# An antibody Fv against RPB7

The binder covered a face of RPB7, a subunit of eukaryotic DNA-directed RNA polymerase II, where β-strands and adjoining loops presented a hydrophobic patch alongside polar and acidic side chains.

Target sequence: MFFHVNLDHEILLHPRYFGPNLLQTVKQKLFSEVEGTCTGKYGFVVAVTTIDNIGVGLIQPGRGFVVYPVKYKAIVFRPFKGEVLEGIVTQVNKIGIFADIGPLSCFISKQSIPADMEFDSLSNPQCYKSKDEDAIIQVDDEIRIKIVGTRVDAKEIFAIGTLMDDYLGLIN

Starting Fv: VH: QVQLVQSGAEVKKPGASVKVSCKAFGYTSEGYFMHWVRQAPGQGLEWVGWIFFLLDIYNYAQKFQGRVTMTRDTSISTAYMELSRLRSDDTAVYYCARSRGNKPGEIIWGQGTMVTVSS VL: DIQMTQSPSSVSASVGDRVTIACRASTSVRNRLNWYQQRPGKAPQLLIYAASNLKSGVPSRFSGSGSGTDFTLTINSLQPEDFATYYCQQDRYSPLTFGGGTKLEIK

Predicted structure:
């Protein structure tokens, strides 16, 4: 799910970049440092939309850099428990399936794969294969996943999903 | 900046076991794969397996099934690789390498650990 | 397992030369092909990922191309620090597999 959120970031700037274009330099550095990054609290930063405030630069004694506090708004992506998302399978093994859900990663344990799908270790590549419908889940397939949990730290969100519901699993 | 530091060189006799450690320093998340790759003297690189640090999920190359065990201790940011029933052709430098599955350009390598198996 | 075949196994070249190294996968790996450089006594260092993307900090004289089964690494205007062994590696399928390596030596 996408959100528009208020965020803070500190820009470290070497004095040699001071000049008439300081504001533009700070903006460029902000975009390059925050877009495409992930924060556990707010999720994956997709795009900066506005820069609300560039604070007064603070000289760091003994370091030779100036610190600029910046307040900005961005669109972020964050998965929620119960959300149904589409993913691309990245790994298949006997313990389960790893998939990418956009910029984030998801794991689906063997217990969260329908019981009629069995791991086929004899195939190359290895896959999960249904006994009744000849459905196959392997690397690069697109699957529909329900998020059952997330694991969050300061710089990462990792999702845990299930295929154990109607309309979940292989899309094609 | 994340850095991987491995345990020191080991000399072992055939039939023994070795356990190599790989500790991450700096900021690190738990949502990564720790790969183990080995290189015999004068030879190429050979993948041994990986452990996914967050969930204690692992995958071993078939050649090492039954002889290798990969573990991790999240409280000290350390991964381990144990290889049992050593033989002379297990003599190699063993590397750990950290990757995030959807970001291959972010791989980080340890310095390597020489394991020598001789009678 | 997906076999990765590199050619040539070694190359002799001079500073300033252009060198091309080939890598062939036994089945399509799409763009999931990486190139590593390894200097003697050092860990491998990533140069190229996803067939053609330079890792941050890698000189622009390195380039990668190809898709499917056939890939190339090109080094333009060799420098003294480029004399090393180069490996291709696929990451589409488990197990991850490496090419046999190409040793680049000074002529």
């Amino acid at each position: 799910m996408f959100f528009h959120v208020n965020l803070d970031h500190e820009i470290l700037l070497h004095p040699r970049y001071f000049g008439p274009n300081l504001l533009q330099t700070v903006k460029q550095k902000l975009f390059s440092e925050v877009e495409g990054t992930c924060t556990g609290k707010y999720g994956f930063v997709v795009a900066v939309t506005t820069i609300d405030n560039i604070g007064v630069g603070l000289i760091q004694p003994g370091r030779g850099f100036v610190v600029y506090p910046v307040k900005y708004k961005a669109i972020v992506f964050r998965p929620f428990k119960g959300e149904v998302l589409e993913g691309i399978v990245t790994q298949v093994n006997k313990i389960g399936i790893f998939a990418d859900i956009g910029p984030l990663s998801c794991f689906i344990s063997k217990q969260s794969i329908p019981a009629d799908m069995e791991f086929d270790s004899l195939s190359n590549p290895q896959c999960y294969k249904s006994k009744d419908e000849d459905a196959i889940i392997q690397v690069d397939d697109e699957i529909r996943i329900k998020i059952v949990g997330t694991r969050v730290d300061a710089k990462e969100i990792f999702a845990i999903g299930t295929l154990m519901d109607d309309y979940l699993g292989l899309i094609n | 900046q994340v850095q991987l530091v491995q345990s020191g060189a080991e000399v072992k006799k055939p039939g023994a076991s070795v356990k190599v450690s790989c500790k991450a320093f700096g900021y690190t998340s738990e949502g990564y794969f720790m790969h183990w790759v080995r290189q015999a003297p004068g030879q190429g690189l050979e993948w041994v397996g990986w452990i996914f640090f967050l969930l204690d999920i692992y995958n071993y190359a078939q050649k090492f099934q039954g002889r290798v065990t990969m573990t991790r201790d999240t409280s000290i940011s350390t991964a381990y690789m144990e290889l049992s029933r050593l033989r002379s052709d297990d003599t190699a430098v063993y590397y750990c390498a950290r990757s995030r599955g959807n970001k291959p350009g972010e791989i980080i390598w340890g310095q390597g650990t020489m394991v020598t198996v001789s009678s | 397992d997906i076999q990765m075949t590199q050619s040539p196994s070694s190359v002799s070249a001079s500073v300033g030369d252009r060198v091309t190294i080939a890598c062939r996968a036994s089945t399509s790996v799409r763009n999931r092909l990486n190139w590593y450089q390894q200097r003697p006594g050092k860990a491998p260092q990533l140069l190229i990922y996803a067939a053609s993307n330079l890792k941050s900090g890698v000189p622009s004289r390195f380039s990668g191309s190809g898709s499917g089964t056939d890939f190339t690494l090109t080094i333009n205007s060799l420098q003294p620090e480029d004399f090393a062994t180069y490996y291709c590696q696929q990451d589409r399928y488990s197990p991850l597999t490496f090419g046999g390596g190409t040793k680049l030596e000074i002529k």

Binder residues are marked HC (heavy chain) or LC (light chain) and numbered sequentially along each chain. All structures and binding effects here were computed, and would need confirming by experiment.

## The hydrophobic patch and HC CDR1

Round 1 tested HC I57L in CDR2, where isoleucine lay against target I95, F98 and F107. With it in place, the target was predicted to be engaged better than by the starting design, and the variant became the incumbent. Leucine kept target I95 and F107 but left F98, while LC Y93 gained target V139. Moving the branch away from the backbone may have eased the fit.

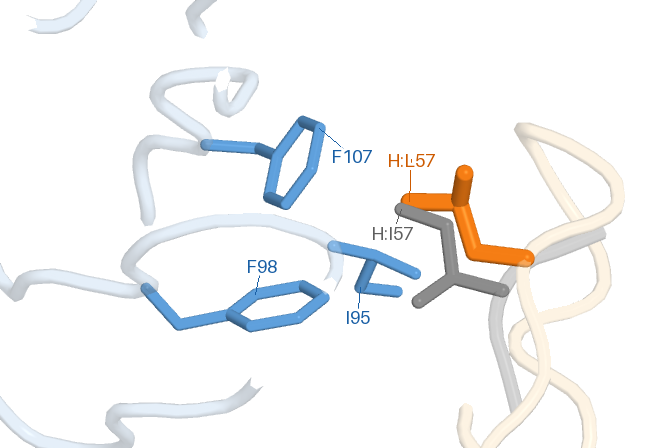
HC I57L near target I95, F98 and F107, with the old side chain gray, the new one orange and target residues blue. Dashes in these pictures mark polar contacts in a single prediction; the text follows the consensus of the predictions, so the two can differ.

Round 2 introduced HC S29V, replacing a CDR1 serine that touched and hydrogen-bonded to target E156. The binder bearing it was expected to stick far worse than the incumbent. No reliable binding geometry emerged. Valine's side chain cannot donate a hydrogen bond, probably making it a poor neighbor for the carboxylate.

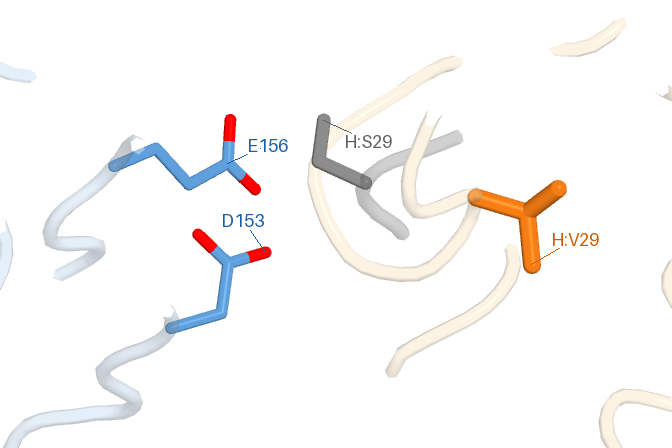
HC S29V, overlaid on the earlier pose, near target D153 and E156.

Round 3 tried HC L57F at the leucine contacting target I95 and F107. The modelled result was a large regression from the incumbent. The Fv could not be placed with confidence, perhaps because a rigid ring was too bulky here.

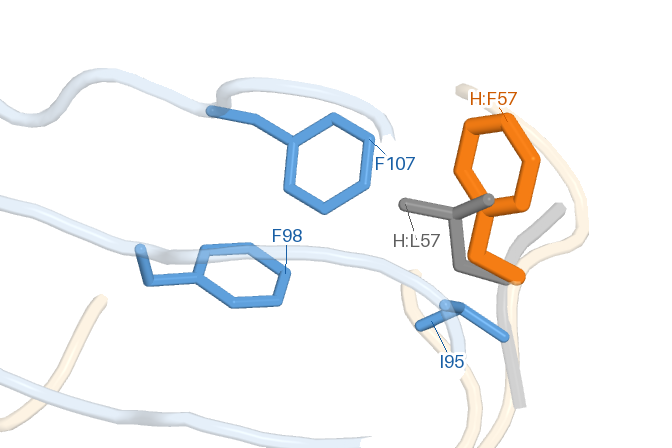
HC L57F, overlaid on the earlier pose, near target I95, F98 and F107.

## The light-chain edge

Round 4 made LC D91Y, at a CDR3 aspartate with no consistent target contact. Adding it was predicted to tighten binding, and it was carried forward. Tyrosine made no lasting contact either, but LC R32 gained a salt bridge to target D140, and LC S94 a hydrogen bond to target Q91. The effect seemed indirect: removing a negative charge may have freed the arginine to face the target.

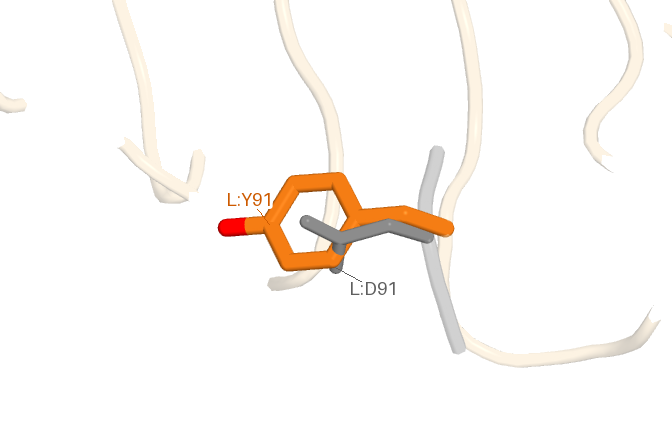
LC D91Y, with no target residue close enough to draw.

Round 5 tested LC R32Y, replacing the CDR1 arginine now paired with target D140. With tyrosine in place, modelled engagement was worse than the incumbent's. The ring only grazed D140, and the bond from LC S94 to target Q91 disappeared. Losing the charge pair was the likely cost.

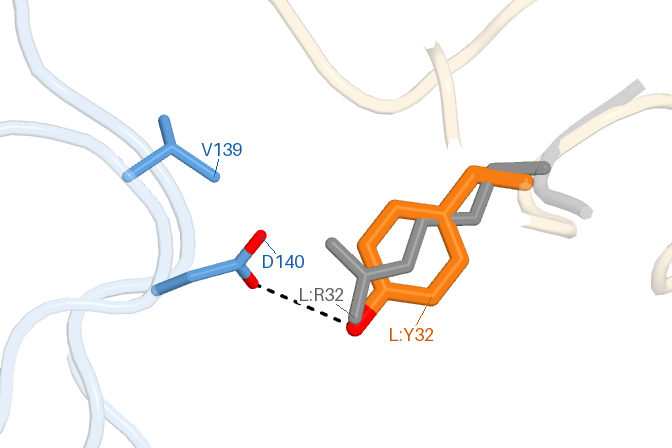
LC R32Y near target V139 and D140.

Round 6 introduced LC Y93N in CDR3, where tyrosine rested on target P125 and V139. This binder was predicted to stick less well than the incumbent. Asparagine touched target P125 and Q126 and hydrogen-bonded to N124 and the Q126 backbone, while LC T27 reached target N124 and LC R92 reached target P125. However, LC R92 lost its salt bridge to target D140, LC R30 its packing there, and LC D1 its backbone bond to target N124. The new contacts apparently drew the loops away from a more valuable arrangement.

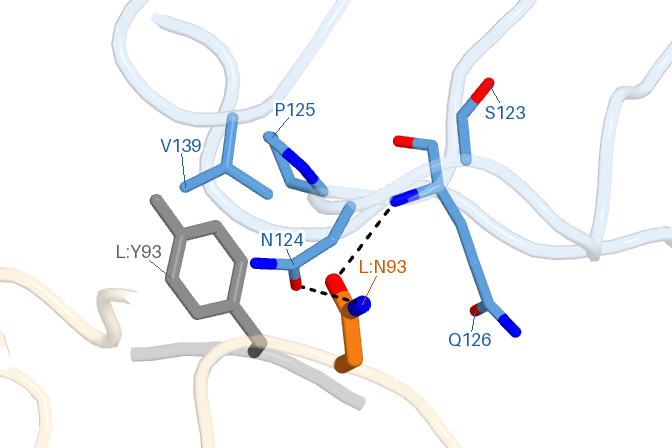
LC Y93N near target S123, N124, P125, Q126 and V139.

## The rim and the central strands

Round 7 tried HC E30H, at a CDR1 glutamate that only brushed target D153 and E156. The computed result was essentially no change, so the incumbent stayed. Histidine lay against D153 and hydrogen-bonded to it through side chain and backbone. HC L54 also reached D153 and HC W50 bonded to target Q91, but HC G31 lost its backbone bond to target E156. Gains and losses may have cancelled.

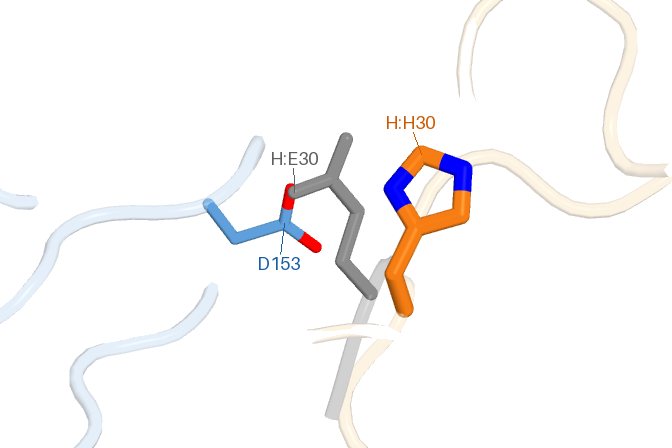
HC E30H near target D153.

Round 8 made LC Y93L, replacing the ring over target P125 and V139. The mutation was expected to make binding much weaker. No dependable complex was modelled. Hydrophobicity alone seemed insufficient, as leucine lacks the flat face that tyrosine can lay against proline.

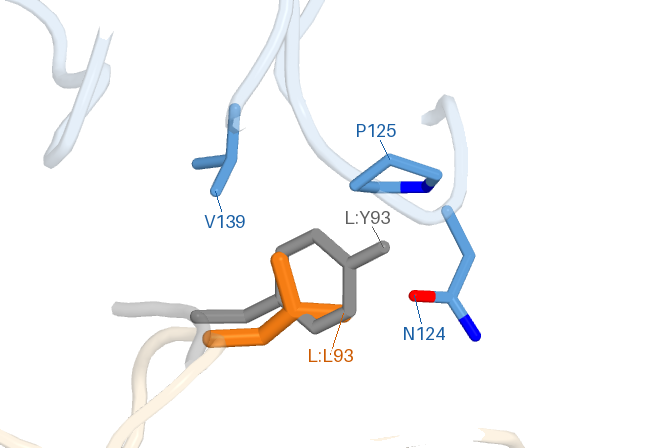
LC Y93L near target N124, P125 and V139.

Round 9 tested HC L57V at the leucine touching target I95 and F107. With valine in place, predicted engagement fell far below the incumbent's, and the binding mode was uncertain. Valine was probably too short to span the patch, which, together with the phenylalanine result, suggested a narrow size window.

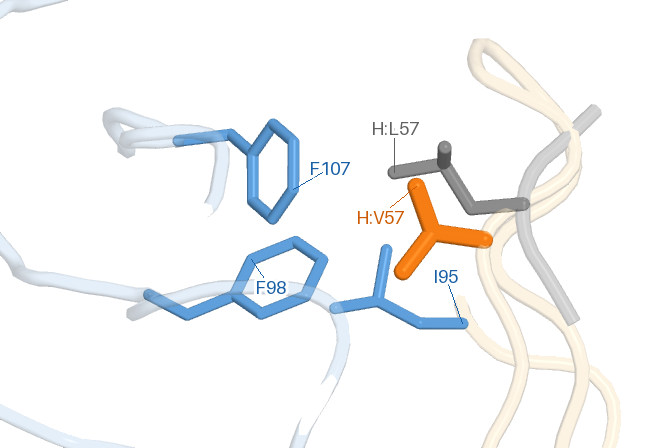
HC L57V near target I95, F98 and F107.

Round 10 introduced LC R32K at the arginine salt-bridged to target D140. The lysine-bearing binder was modelled to hold the target less well than the incumbent. Lysine found no stable partner on the target and LC S94 lost target Q91, although HC N59 gained target N93. The bridge apparently needed arginine's reach and broad guanidinium group as well as its charge.

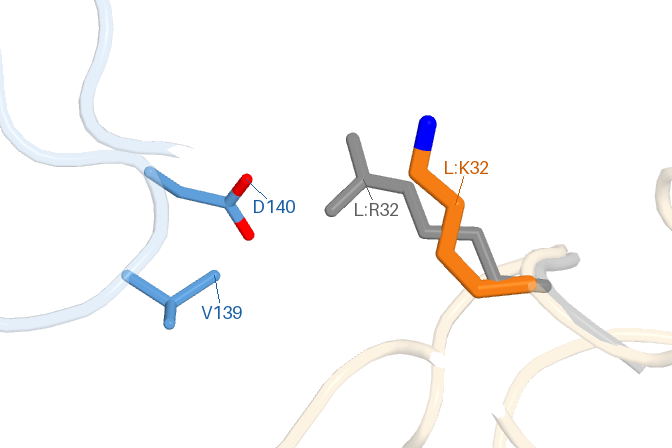
LC R32K near target V139 and D140.

Round 11 tried HC S29H at the serine hydrogen-bonded to target E156. The prediction showed little change from the incumbent, which was retained. Histidine preserved both the bond and the packing, though LC S94 lost its bond to target Q91. Set beside valine, this suggested that hydrogen bonding mattered more here than small size.

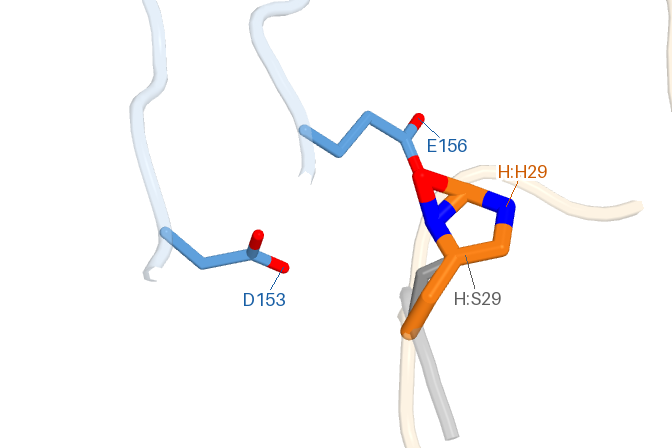
HC S29H near target D153 and E156.

Round 12 made LC Y93W at the tyrosine lying on target P125 and V139. Adding it was predicted to weaken binding greatly. The Fv had no well-defined placement; the larger indole may not have fitted where a single ring did.

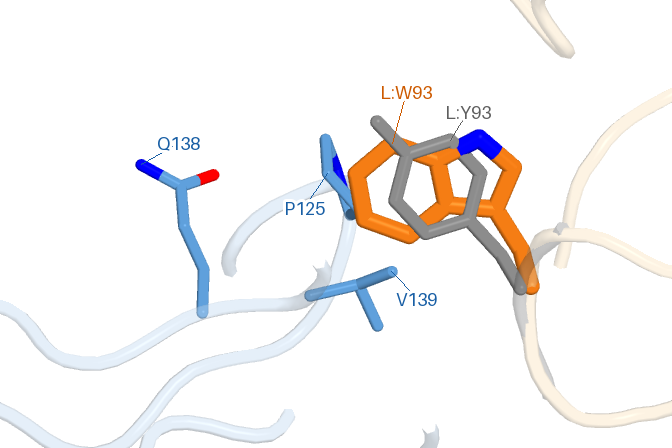
LC Y93W, overlaid on the earlier pose, near target P125, Q138 and V139.

## The heavy chain over the target's phenylalanines

Round 13 tested HC W50D, at a CDR2 tryptophan covering target I95 and F98. With aspartate in place, the target was expected to be engaged far worse than by the incumbent. No trustworthy geometry resulted. The swap probably removed a broad nonpolar surface and left a charge against hydrophobic residues.

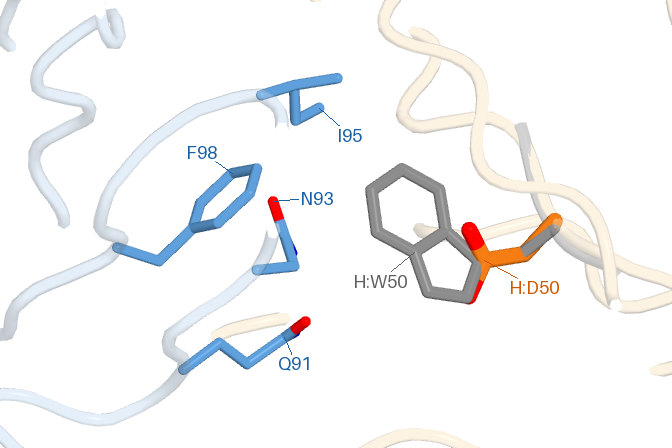
HC W50D, overlaid on the earlier pose, near target Q91, N93, I95 and F98.

Round 14 introduced HC G31V, at a CDR1 glycine whose backbone hydrogen-bonded to target E156. The binder bearing it was predicted to stick better than the incumbent, and replaced it. Valine traded that bond for packing against target E156 and F158, and the HC E30 backbone bonded to target D153. HC L55 lost target I160, and LC S94 lost target Q91. Filling space beside the aromatic ring plausibly outweighed those losses.

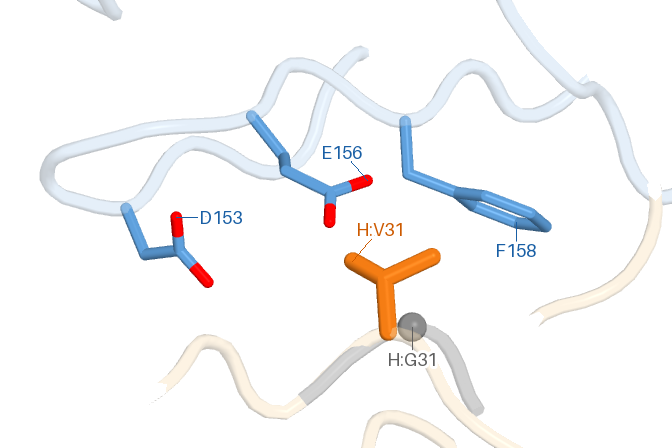
HC G31V near target D153, E156 and F158.

Round 15 tried HC L55V in CDR2, where leucine nestled against target F107, R151 and F158. The computed outcome was a steep regression from the incumbent. The complex could not be modelled confidently; the shorter, β-branched side chain likely fell short of those partners.

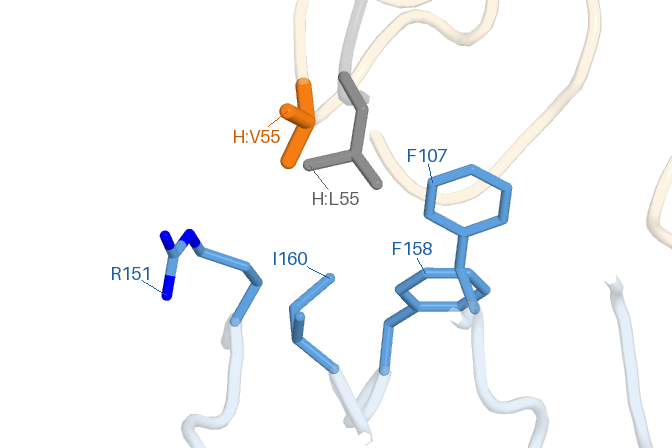
HC L55V near target F107, R151, F158 and I160.

Round 16 made HC L55E at the same leucine, still contacting target F107, R151 and F158. This mutation was expected to make binding far weaker. No convincing pose emerged. Glutamate might in principle pair with R151, but burying its charge beside phenylalanines probably cost too much.

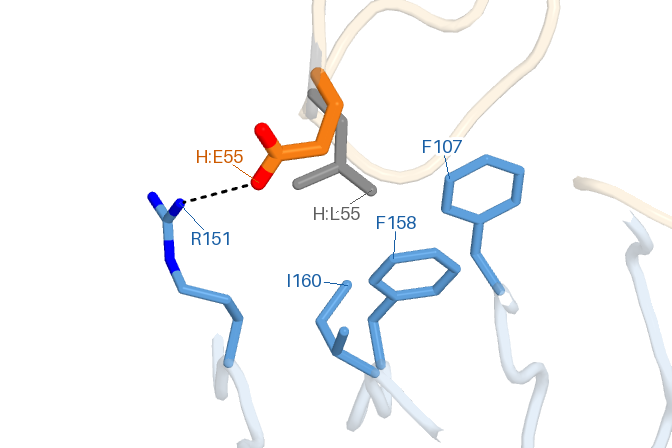
HC L55E near target F107, R151, F158 and I160.

## The whole interface

The best design carried HC I57L/HC G31V/LC D91Y. It was predicted to bind far better than the start, with moderate confidence in the modelled interface.

Final Fv: VH: QVQLVQSGAEVKKPGASVKVSCKAFGYTSEVYFMHWVRQAPGQGLEWVGWIFFLLDLYNYAQKFQGRVTMTRDTSISTAYMELSRLRSDDTAVYYCARSRGNKPGEIIWGQGTMVTVSS VL: DIQMTQSPSSVSASVGDRVTIACRASTSVRNRLNWYQQRPGKAPQLLIYAASNLKSGVPSRFSGSGSGTDFTLTINSLQPEDFATYYCQQYRYSPLTFGGGTKLEIK

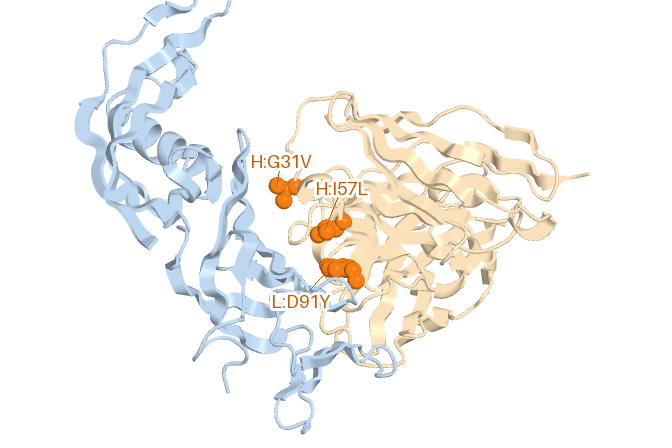
The final complex, with the target pale blue, the binder pale orange and side chains differing from the start as orange spheres.

The predictions favored closely fitted nonpolar side chains over target I95, F98, F107 and F158: tryptophan at HC 50, leucines at HC 55 and HC 57, and valine at HC 31. HC F33, F52 and L54 also covered this patch but were not varied.

At the rim, they favored a hydrogen-bond donor, serine or histidine, at HC 29 for target E156, and tyrosine at LC 93 for target P125 and V139. Target D140 was best served by arginine at LC 32, alongside LC R30 and R92, with tyrosine rather than aspartate at LC 91.

They disfavored acidic side chains on the hydrophobic patch, shortening either fitted leucine, phenylalanine at HC 57, valine at HC 29, and even conservative replacements of LC R32 or LC Y93.